Designing a nanobody against a Corynebacterium HipA family toxin

The nanobody covers a surface of helices and a connecting loop, where hydrophobic side chains and exposed backbone lie among charged residues. This surface belongs to the target, a HipA family toxin of a Corynebacterium type II toxin-antitoxin system. Every structure and change in binding here is computed, not measured.

Target sequence: MENEAACYQLLTKNKLRIELSKVEVLHDKHGRSRLLVHRFDRTPKGKIPVEDAGQVLGIWPADKYLVSYEDIAQALTKVCASPILATRNLAFQIAVAWLSGNGDLHAKNISIINKGRGFEISPIYDIPSTAVYGDTTMALEIQGSKKDLSQKKFLKFCTSIGLPEKTAMSVANAALLATENAAETILASGNFDTRMNRDLARVLKHRRSAWGA

Starting nanobody: QVQLQESGGGLVQAGGSLRLSCTVSGRIGSRYALGWFRQAAGKGREFVAAMIWNSGSTYHTDSVKGRFTISKDSAKNTMYLQMNSLKPEDTAVYYCAHDPIPIASPNELLYDNWGQGTQVTVSS

In silico complex, binder last:
């Protein structure tokens, strides 16, 4: 997806140095764009163990949309070698999803990987902006809602999962910086009509303003 | 601290029935799951069944579905496991466990508190 490639581009130089999946934009013989995402769980020496958050939680098929980001965070702190790093990186991923308009950050798009030192959160992957198409909610609940994630609610989320407020502010600021040009970058990635352009720009500007930017 | 006490285990003939109880005390909150796990001699611990406390939704592993039933008595803070049509392969120590995540997960790693277990032995 062209807008997903733009979202990868936004996050390439985040201040927290959180890893992203490696991607390439390919063009077919008709000029259509394809996004190739390189697997982070394959090396010349074989496969690296990976589990998505849905697998970690053991979510029953009938209940797959009933978990919250707090539920995911609680499970990850139990299984990851560094609970603080896992929760910090998850919090960053959630903040960026909100500030770039990614409504598809569900349990299958959050993973852990074991590179031989225990489980840690994987590189970030599957990060399209859905807000450009009118889907302006988070995929899962955070602080009891999928909407209106203010900086205050984000900080409460962070402290509820064990992040100190100072670290939570650092994550929020890093997410604001990484997404500074999100609307412009996403809109440049494709052919969006006038309404889509206006709506995305308005939504992201409002969200950033609610976080003090 | 959450505390769990199992009871109701014992020796029973194949085809028979037992009812296990799990009484929960301490600071348990309002959103959680309780699970039954079992461990046969020389084997790992395996998921049997679980319930989301508030909603009463129940989940069972395939091998016990239709034979085992979870229920609760909210006034007594007690979960039950009714085990019918028991088979020798049901022989194990049965554990009750508490998970603060209210999803009734089969993943034992998510359960924070465990009872001491009760032995169930099914003879041929």

Numbering runs sequentially along each chain, without an antibody scheme. Initially, the binder's third variable loop, CDR3, lies across target residues Val56 to Trp60 and the helix bearing Ala75 and Lys78. The binder's framework Phe47 and CDR2 Tyr59 also meet target Trp60. Each step alters the working design, meaning the best one so far.

1. Binder Pro106 rests against target Gly58 and Trp60. Would changing proline 106 to lysine leave binding unaffected? No, predicted binding drops, and proline stays. The variant has no reliable placement, so contacts cannot explain the loss. Lysine may give up the ring's packing without supplying anything in return.

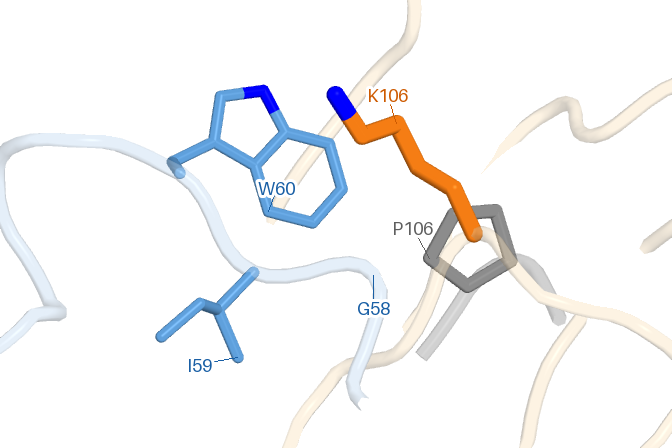
Proline 106 to lysine near target Gly58, Ile59 and Trp60, with the old side chain gray, the new one orange and target residues blue. These views use one predicted model apiece and draw its polar contacts as dashes; the text follows the consensus of the predictions, so the two can differ.

2. Binder Tyr59 touches target Trp60 and hydrogen-bonds to Asp63, Ser105 bonds to the target's Leu57 backbone, and Leu110 lies against target Leu57 and Ala75. Is changing tyrosine 59 to phenylalanine, serine 105 to threonine and leucine 110 to phenylalanine beneficial, detrimental or neutral? Strongly detrimental, the prediction says, and none is kept. No dependable complex emerges. A lost hydroxyl or added bulk could be responsible, but this step cannot separate them.

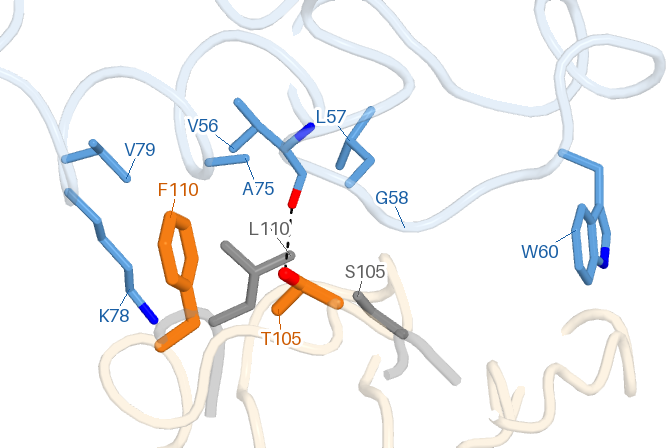
Leucine 110 to phenylalanine and serine 105 to threonine, with target Leu57, Trp60, Ala75 and Lys78.

3. Binder Ile101 nestles among target Leu57, Asp71, Gln74 and Ala75. Does changing isoleucine 101 to valine leave less affinity than the working design has? Yes, far less is predicted, so isoleucine remains. The variant's position is uncertain, but valine is one carbon smaller, which suggests that reach toward the helix matters.

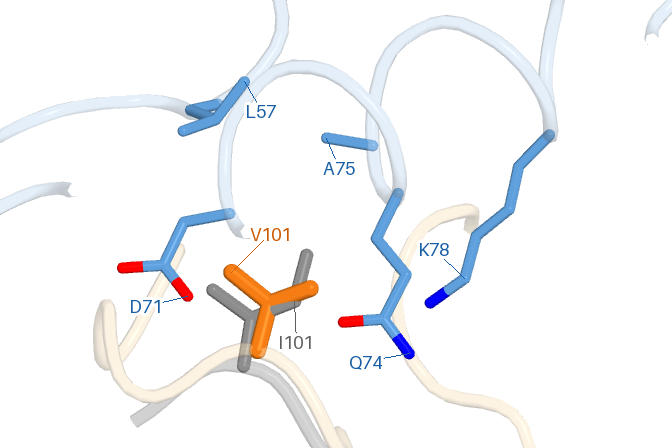
Isoleucine 101 to valine, with target Leu57, Asp71, Gln74 and Ala75.

4. Binder Tyr59 meets target Trp60 and Asp63, Ile101 touches target Leu57 and the adjacent helix, and Asn107 hydrogen-bonds to the target's Val56 backbone. Does changing tyrosine 59 to phenylalanine, isoleucine 101 to glutamine and asparagine 107 to tryptophan make the binder less effective? Yes, modelled binding falls sharply, and all are discarded. Without a trustworthy structure, lost hydrogen bonds and poorer hydrophobic packing are only possible explanations.

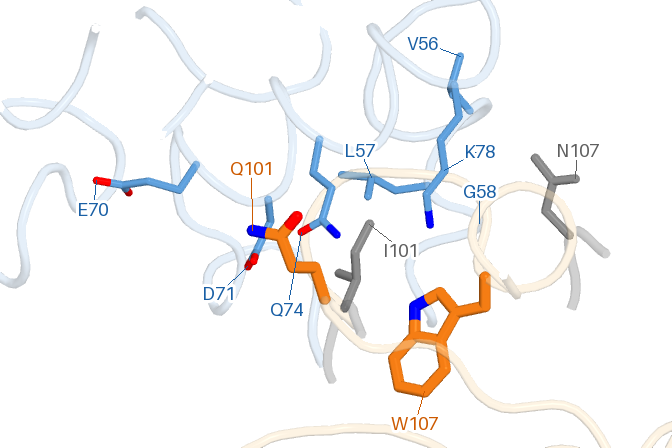
Isoleucine 101 to glutamine and asparagine 107 to tryptophan, overlaid on the earlier pose near target Val56, Leu57 and Gln74.

5. Binder Ser105 hydrogen-bonds to the backbone of target Leu57. Is it true that changing serine 105 to valine would leave binding as it is? No, computed binding drops steeply, and serine is retained. The variant cannot be placed with confidence. Valine lacks the hydroxyl and adds a branch, so it probably suits this close approach to backbone poorly.

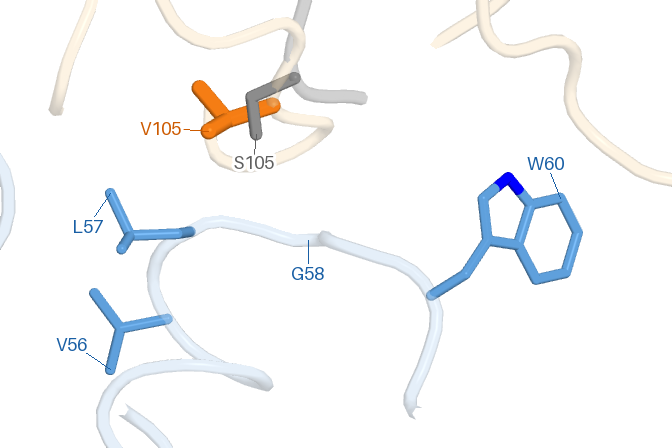
Serine 105 to valine, with target Val56, Leu57, Gly58 and Trp60.

6. Binder Leu109, in CDR3, only grazes target Lys78 and Val79. Which word fits changing leucine 109 to arginine: beneficial, detrimental or neutral? Beneficial, by prediction, and Arg109 joins the working design. It forms a salt bridge with target Glu51 and leans on Val79. The gain probably comes from a long side chain that offers both hydrocarbon for packing and a positive tip for the acid.

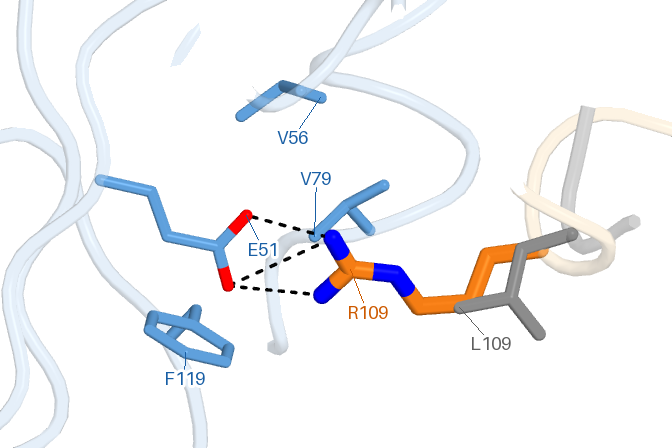
Leucine 109 to arginine, with target Glu51, Val56, Val79 and Phe119.

7. Binder Ala104 uses its backbone to hydrogen-bond with target Trp60. Does the variant with alanine 104 changed to tyrosine retain less affinity? Yes, its expected affinity is much lower, and alanine stays. No clear binding arrangement is found. A large ring may be hard to accommodate where the two chains run so close.

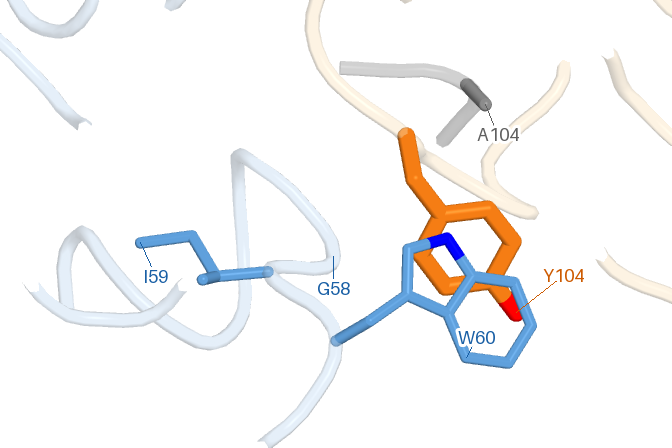
Alanine 104 to tyrosine, overlaid on the earlier pose beside target Gly58, Ile59 and Trp60.

8. Binder Tyr59 sets its ring against target Trp60 and hydrogen-bonds to Asp63. Does changing tyrosine 59 to tryptophan render the binder less effective? Yes, it is predicted to bind less well, so tyrosine remains. The new contacts are uncertain. Tryptophan is still aromatic, but its larger ring and differently placed donor may not serve both partners.

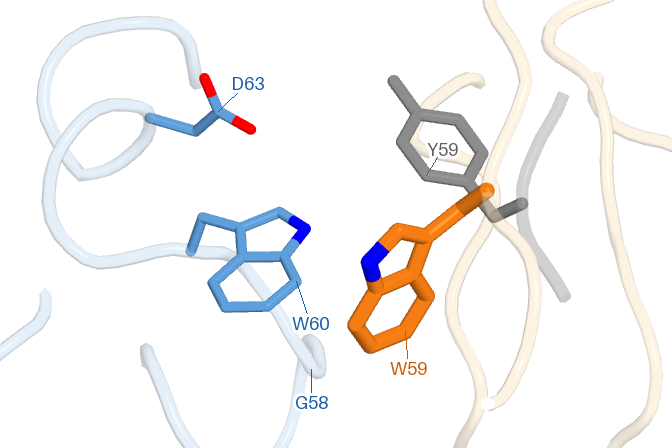
Tyrosine 59 to tryptophan, with target Gly58, Trp60 and Asp63.

9. Binder Leu110 sits among target Leu57, Ala75 and Lys78. Would changing leucine 110 to phenylalanine, alone this time, leave binding unaffected? No, predicted binding falls a long way, and leucine is kept. No convincing pose results, though a rigid aromatic ring plausibly overfills the space. This substitution could have contributed to the loss in step 2, without clearing its companions there.

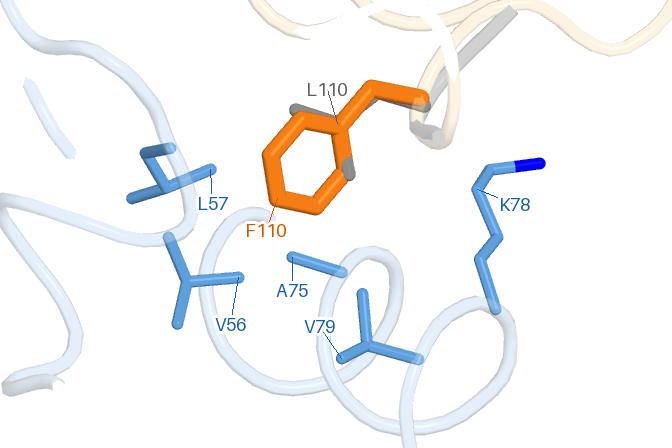
Leucine 110 to phenylalanine, overlaid on the earlier pose near target Leu57, Ala75 and Lys78.

10. Binder Tyr59 contacts target Trp60 and Asp63, Pro106 covers target Gly58 and Trp60, and Leu110 meets target Leu57, Ala75 and Lys78. Is changing tyrosine 59 to isoleucine, proline 106 to tyrosine and leucine 110 to aspartate beneficial, detrimental or neutral? The computed effect is severely detrimental, and the set is dropped. Putting a charge against hydrophobic residues is likely costly, but with no reliable structure and several substitutions, blame cannot be assigned.

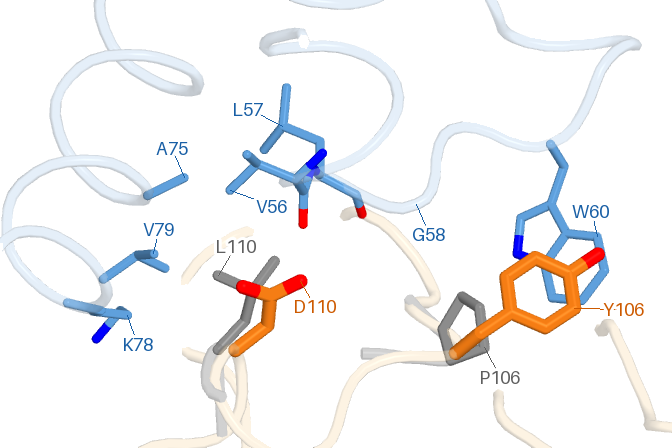
Leucine 110 to aspartate and proline 106 to tyrosine, overlaid on the earlier pose near target Leu57, Gly58, Trp60 and Ala75.

11. Binder Pro106 still lies on target Gly58 and Trp60. Does changing proline 106 to arginine leave less affinity than the working design has? No, predicted affinity rises, and Arg106 is carried forward. It packs against target Trp60, bonds backbone to backbone with Gly58, and hydrogen-bonds through its side chain to the backbone of Gly58 and Ile59. Meanwhile, binder Ile101 loses touch with target Leu57, and binder Ala104 loses its bond to Trp60. Unlike proline, arginine has a backbone NH to donate, but so does the lysine of step 1. The difference may lie in arginine's flat guanidinium group, or in Arg109 now being present.

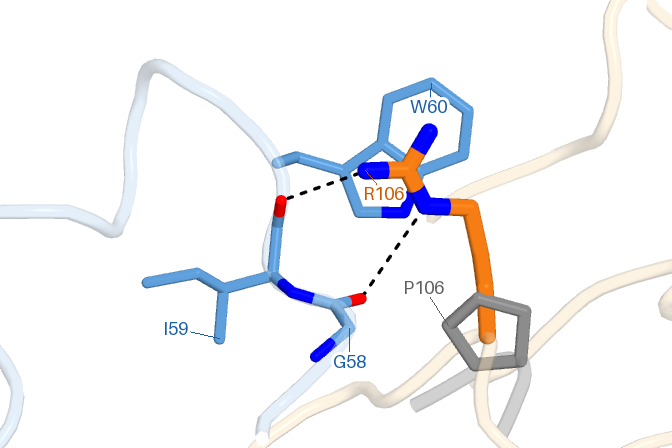
Proline 106 to arginine, with target Gly58, Ile59 and Trp60.

12. Binder Ser57, in CDR2, has no lasting contact with the target. Does changing serine 57 to arginine make the binder less effective? No, it is modelled as about equally effective, and serine stays. The arginine just brushes target Leu66, probably too lightly to matter.

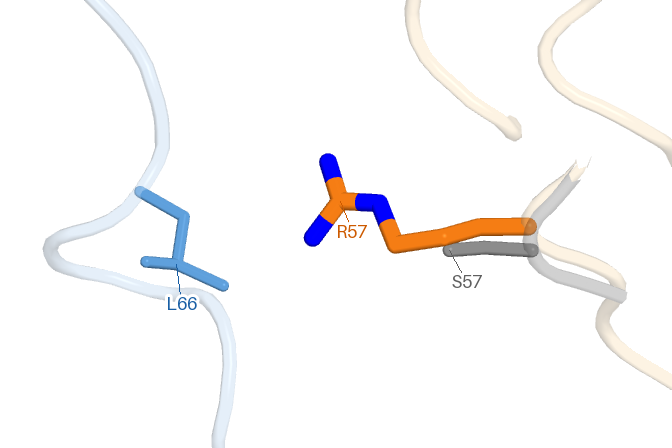
Serine 57 to arginine, with target Leu66.

13. Binder Ser55, also in CDR2, has no regular partner on the target. Is it true that changing serine 55 to threonine would leave binding unaffected? Yes, predicted binding is essentially unchanged, and the working design stands. Threonine finds no steady partner either, so its extra methyl group presumably has nothing to engage.

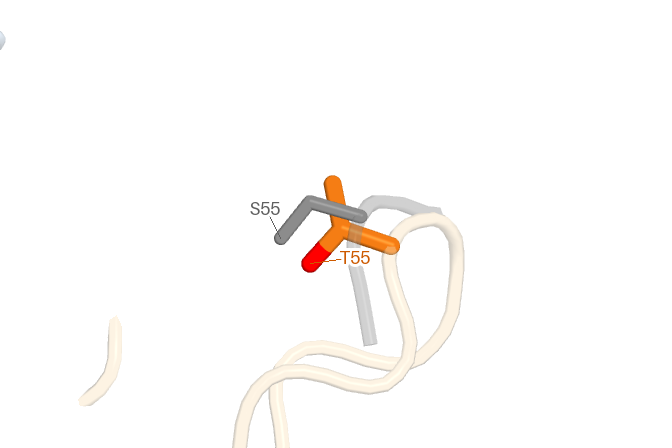
Serine 55 to threonine, with no target residue near enough to draw.

14. Binder Leu110 remains against target Leu57, Ala75 and Lys78. Would you call changing leucine 110 to isoleucine beneficial, detrimental or neutral? It is predicted to be detrimental, and the working design is unchanged. Isoleucine touches target Leu57 and Ala75, and its backbone bonds to Lys78. Binder Asp99 gains a salt bridge to target Lys78, and binder Ile103 reaches Asp71. However, binder Pro100 parts from target Lys78, and binder Ile101 from Asp71 and Ala75. Branching nearer the backbone may shift this version of the loop at a net cost.

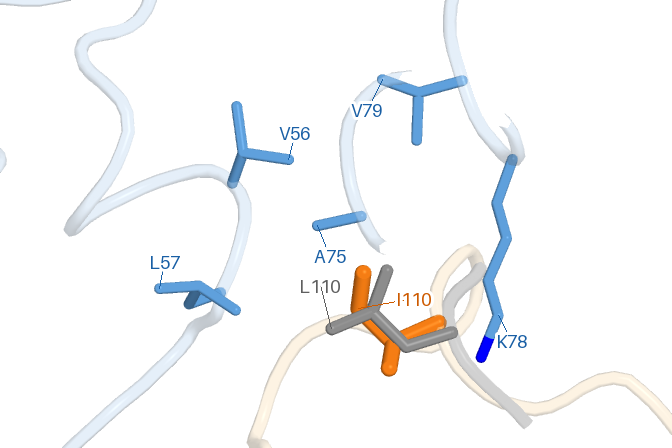
Leucine 110 to isoleucine, with target Leu57, Ala75 and Lys78.

15. Binder Ile52, in CDR2, makes no consistent target contact, while Pro100 touches target Lys78 and Leu110 meets target Leu57, Ala75 and Lys78. Does changing isoleucine 52 to threonine, proline 100 to aspartate and leucine 110 to isoleucine leave less affinity? No, computed affinity increases, and all three are kept. Neither Thr52 nor Asp100 holds a steady contact, while Ile110 touches target Val56, Leu57 and Ala75 and bonds through its backbone to Lys78. Binder Asp99 gains its bridge to target Lys78, Ile101 regains target Leu57, and Ile103 trades target Leu57 for Asp63. Binder Arg106 loses its side-chain bond to target Gly58. Since Ile110 alone fares worse, one or both companions seem to matter, perhaps by letting the loop settle differently.

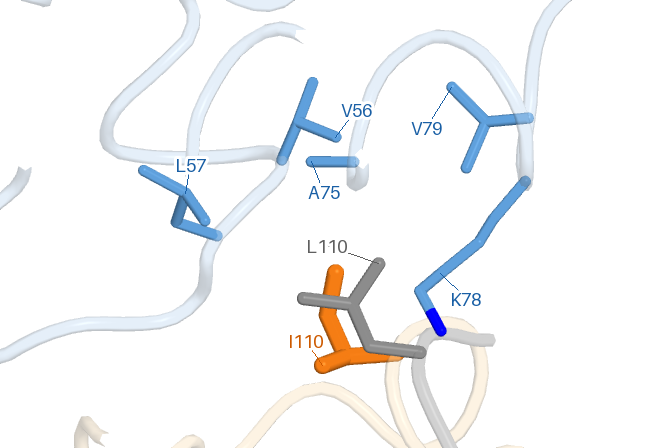
Leucine 110 to isoleucine within the combined variant, with target Val56, Leu57, Ala75 and Lys78.

The best design overall comes from step 15. It carries Thr52, Asp100, Arg106, Arg109 and Ile110, has a confidently modelled interface, and is predicted to bind far better than the starting nanobody.

Final sequence: QVQLQESGGGLVQAGGSLRLSCTVSGRIGSRYALGWFRQAAGKGREFVAAMTWNSGSTYHTDSVKGRFTISKDSAKNTMYLQMNSLKPEDTAVYYCAHDDIPIASRNERIYDNWGQGTQVTVSS

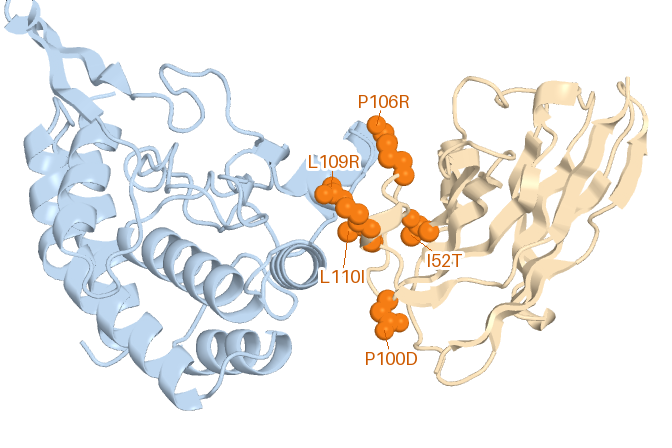
The whole final complex, with the target pale blue, the binder pale orange and side chains that differ from the start as orange spheres.

Against this target, the predictions favor a CDR3 with closely fitted aliphatic side chains. Binder Ile101 and Ile110 cover target Leu57 and Ala75, although isoleucine at 110 is favored only alongside Thr52 and Asp100. Binder Ile103 lies on target Ile59, Asp63, Leu66 and Val67. Complementary charges surround this patch, with binder Arg109 pairing with target Glu51, and binder Asp99 and Asp112 with target Lys78. The target's backbone from Val56 to Gly58 takes hydrogen bonds from binder Ser105, Arg106 and Asn107. Binder Phe47 and Tyr59 offer rings to target Trp60, and the tyrosine also bonds to Asp63. The roles of binder Phe47, Asp99, Ile103, Asn107 and Asp112 rest on modelled contacts, since none is varied alone.

In the binder, the predictions argue against shortening Ile101, placing aromatic bulk at 104 or 110, and using valine at 105, lysine at 106 or tryptophan at 59. The substitutions tried at binder positions 55 and 57 make little predicted difference.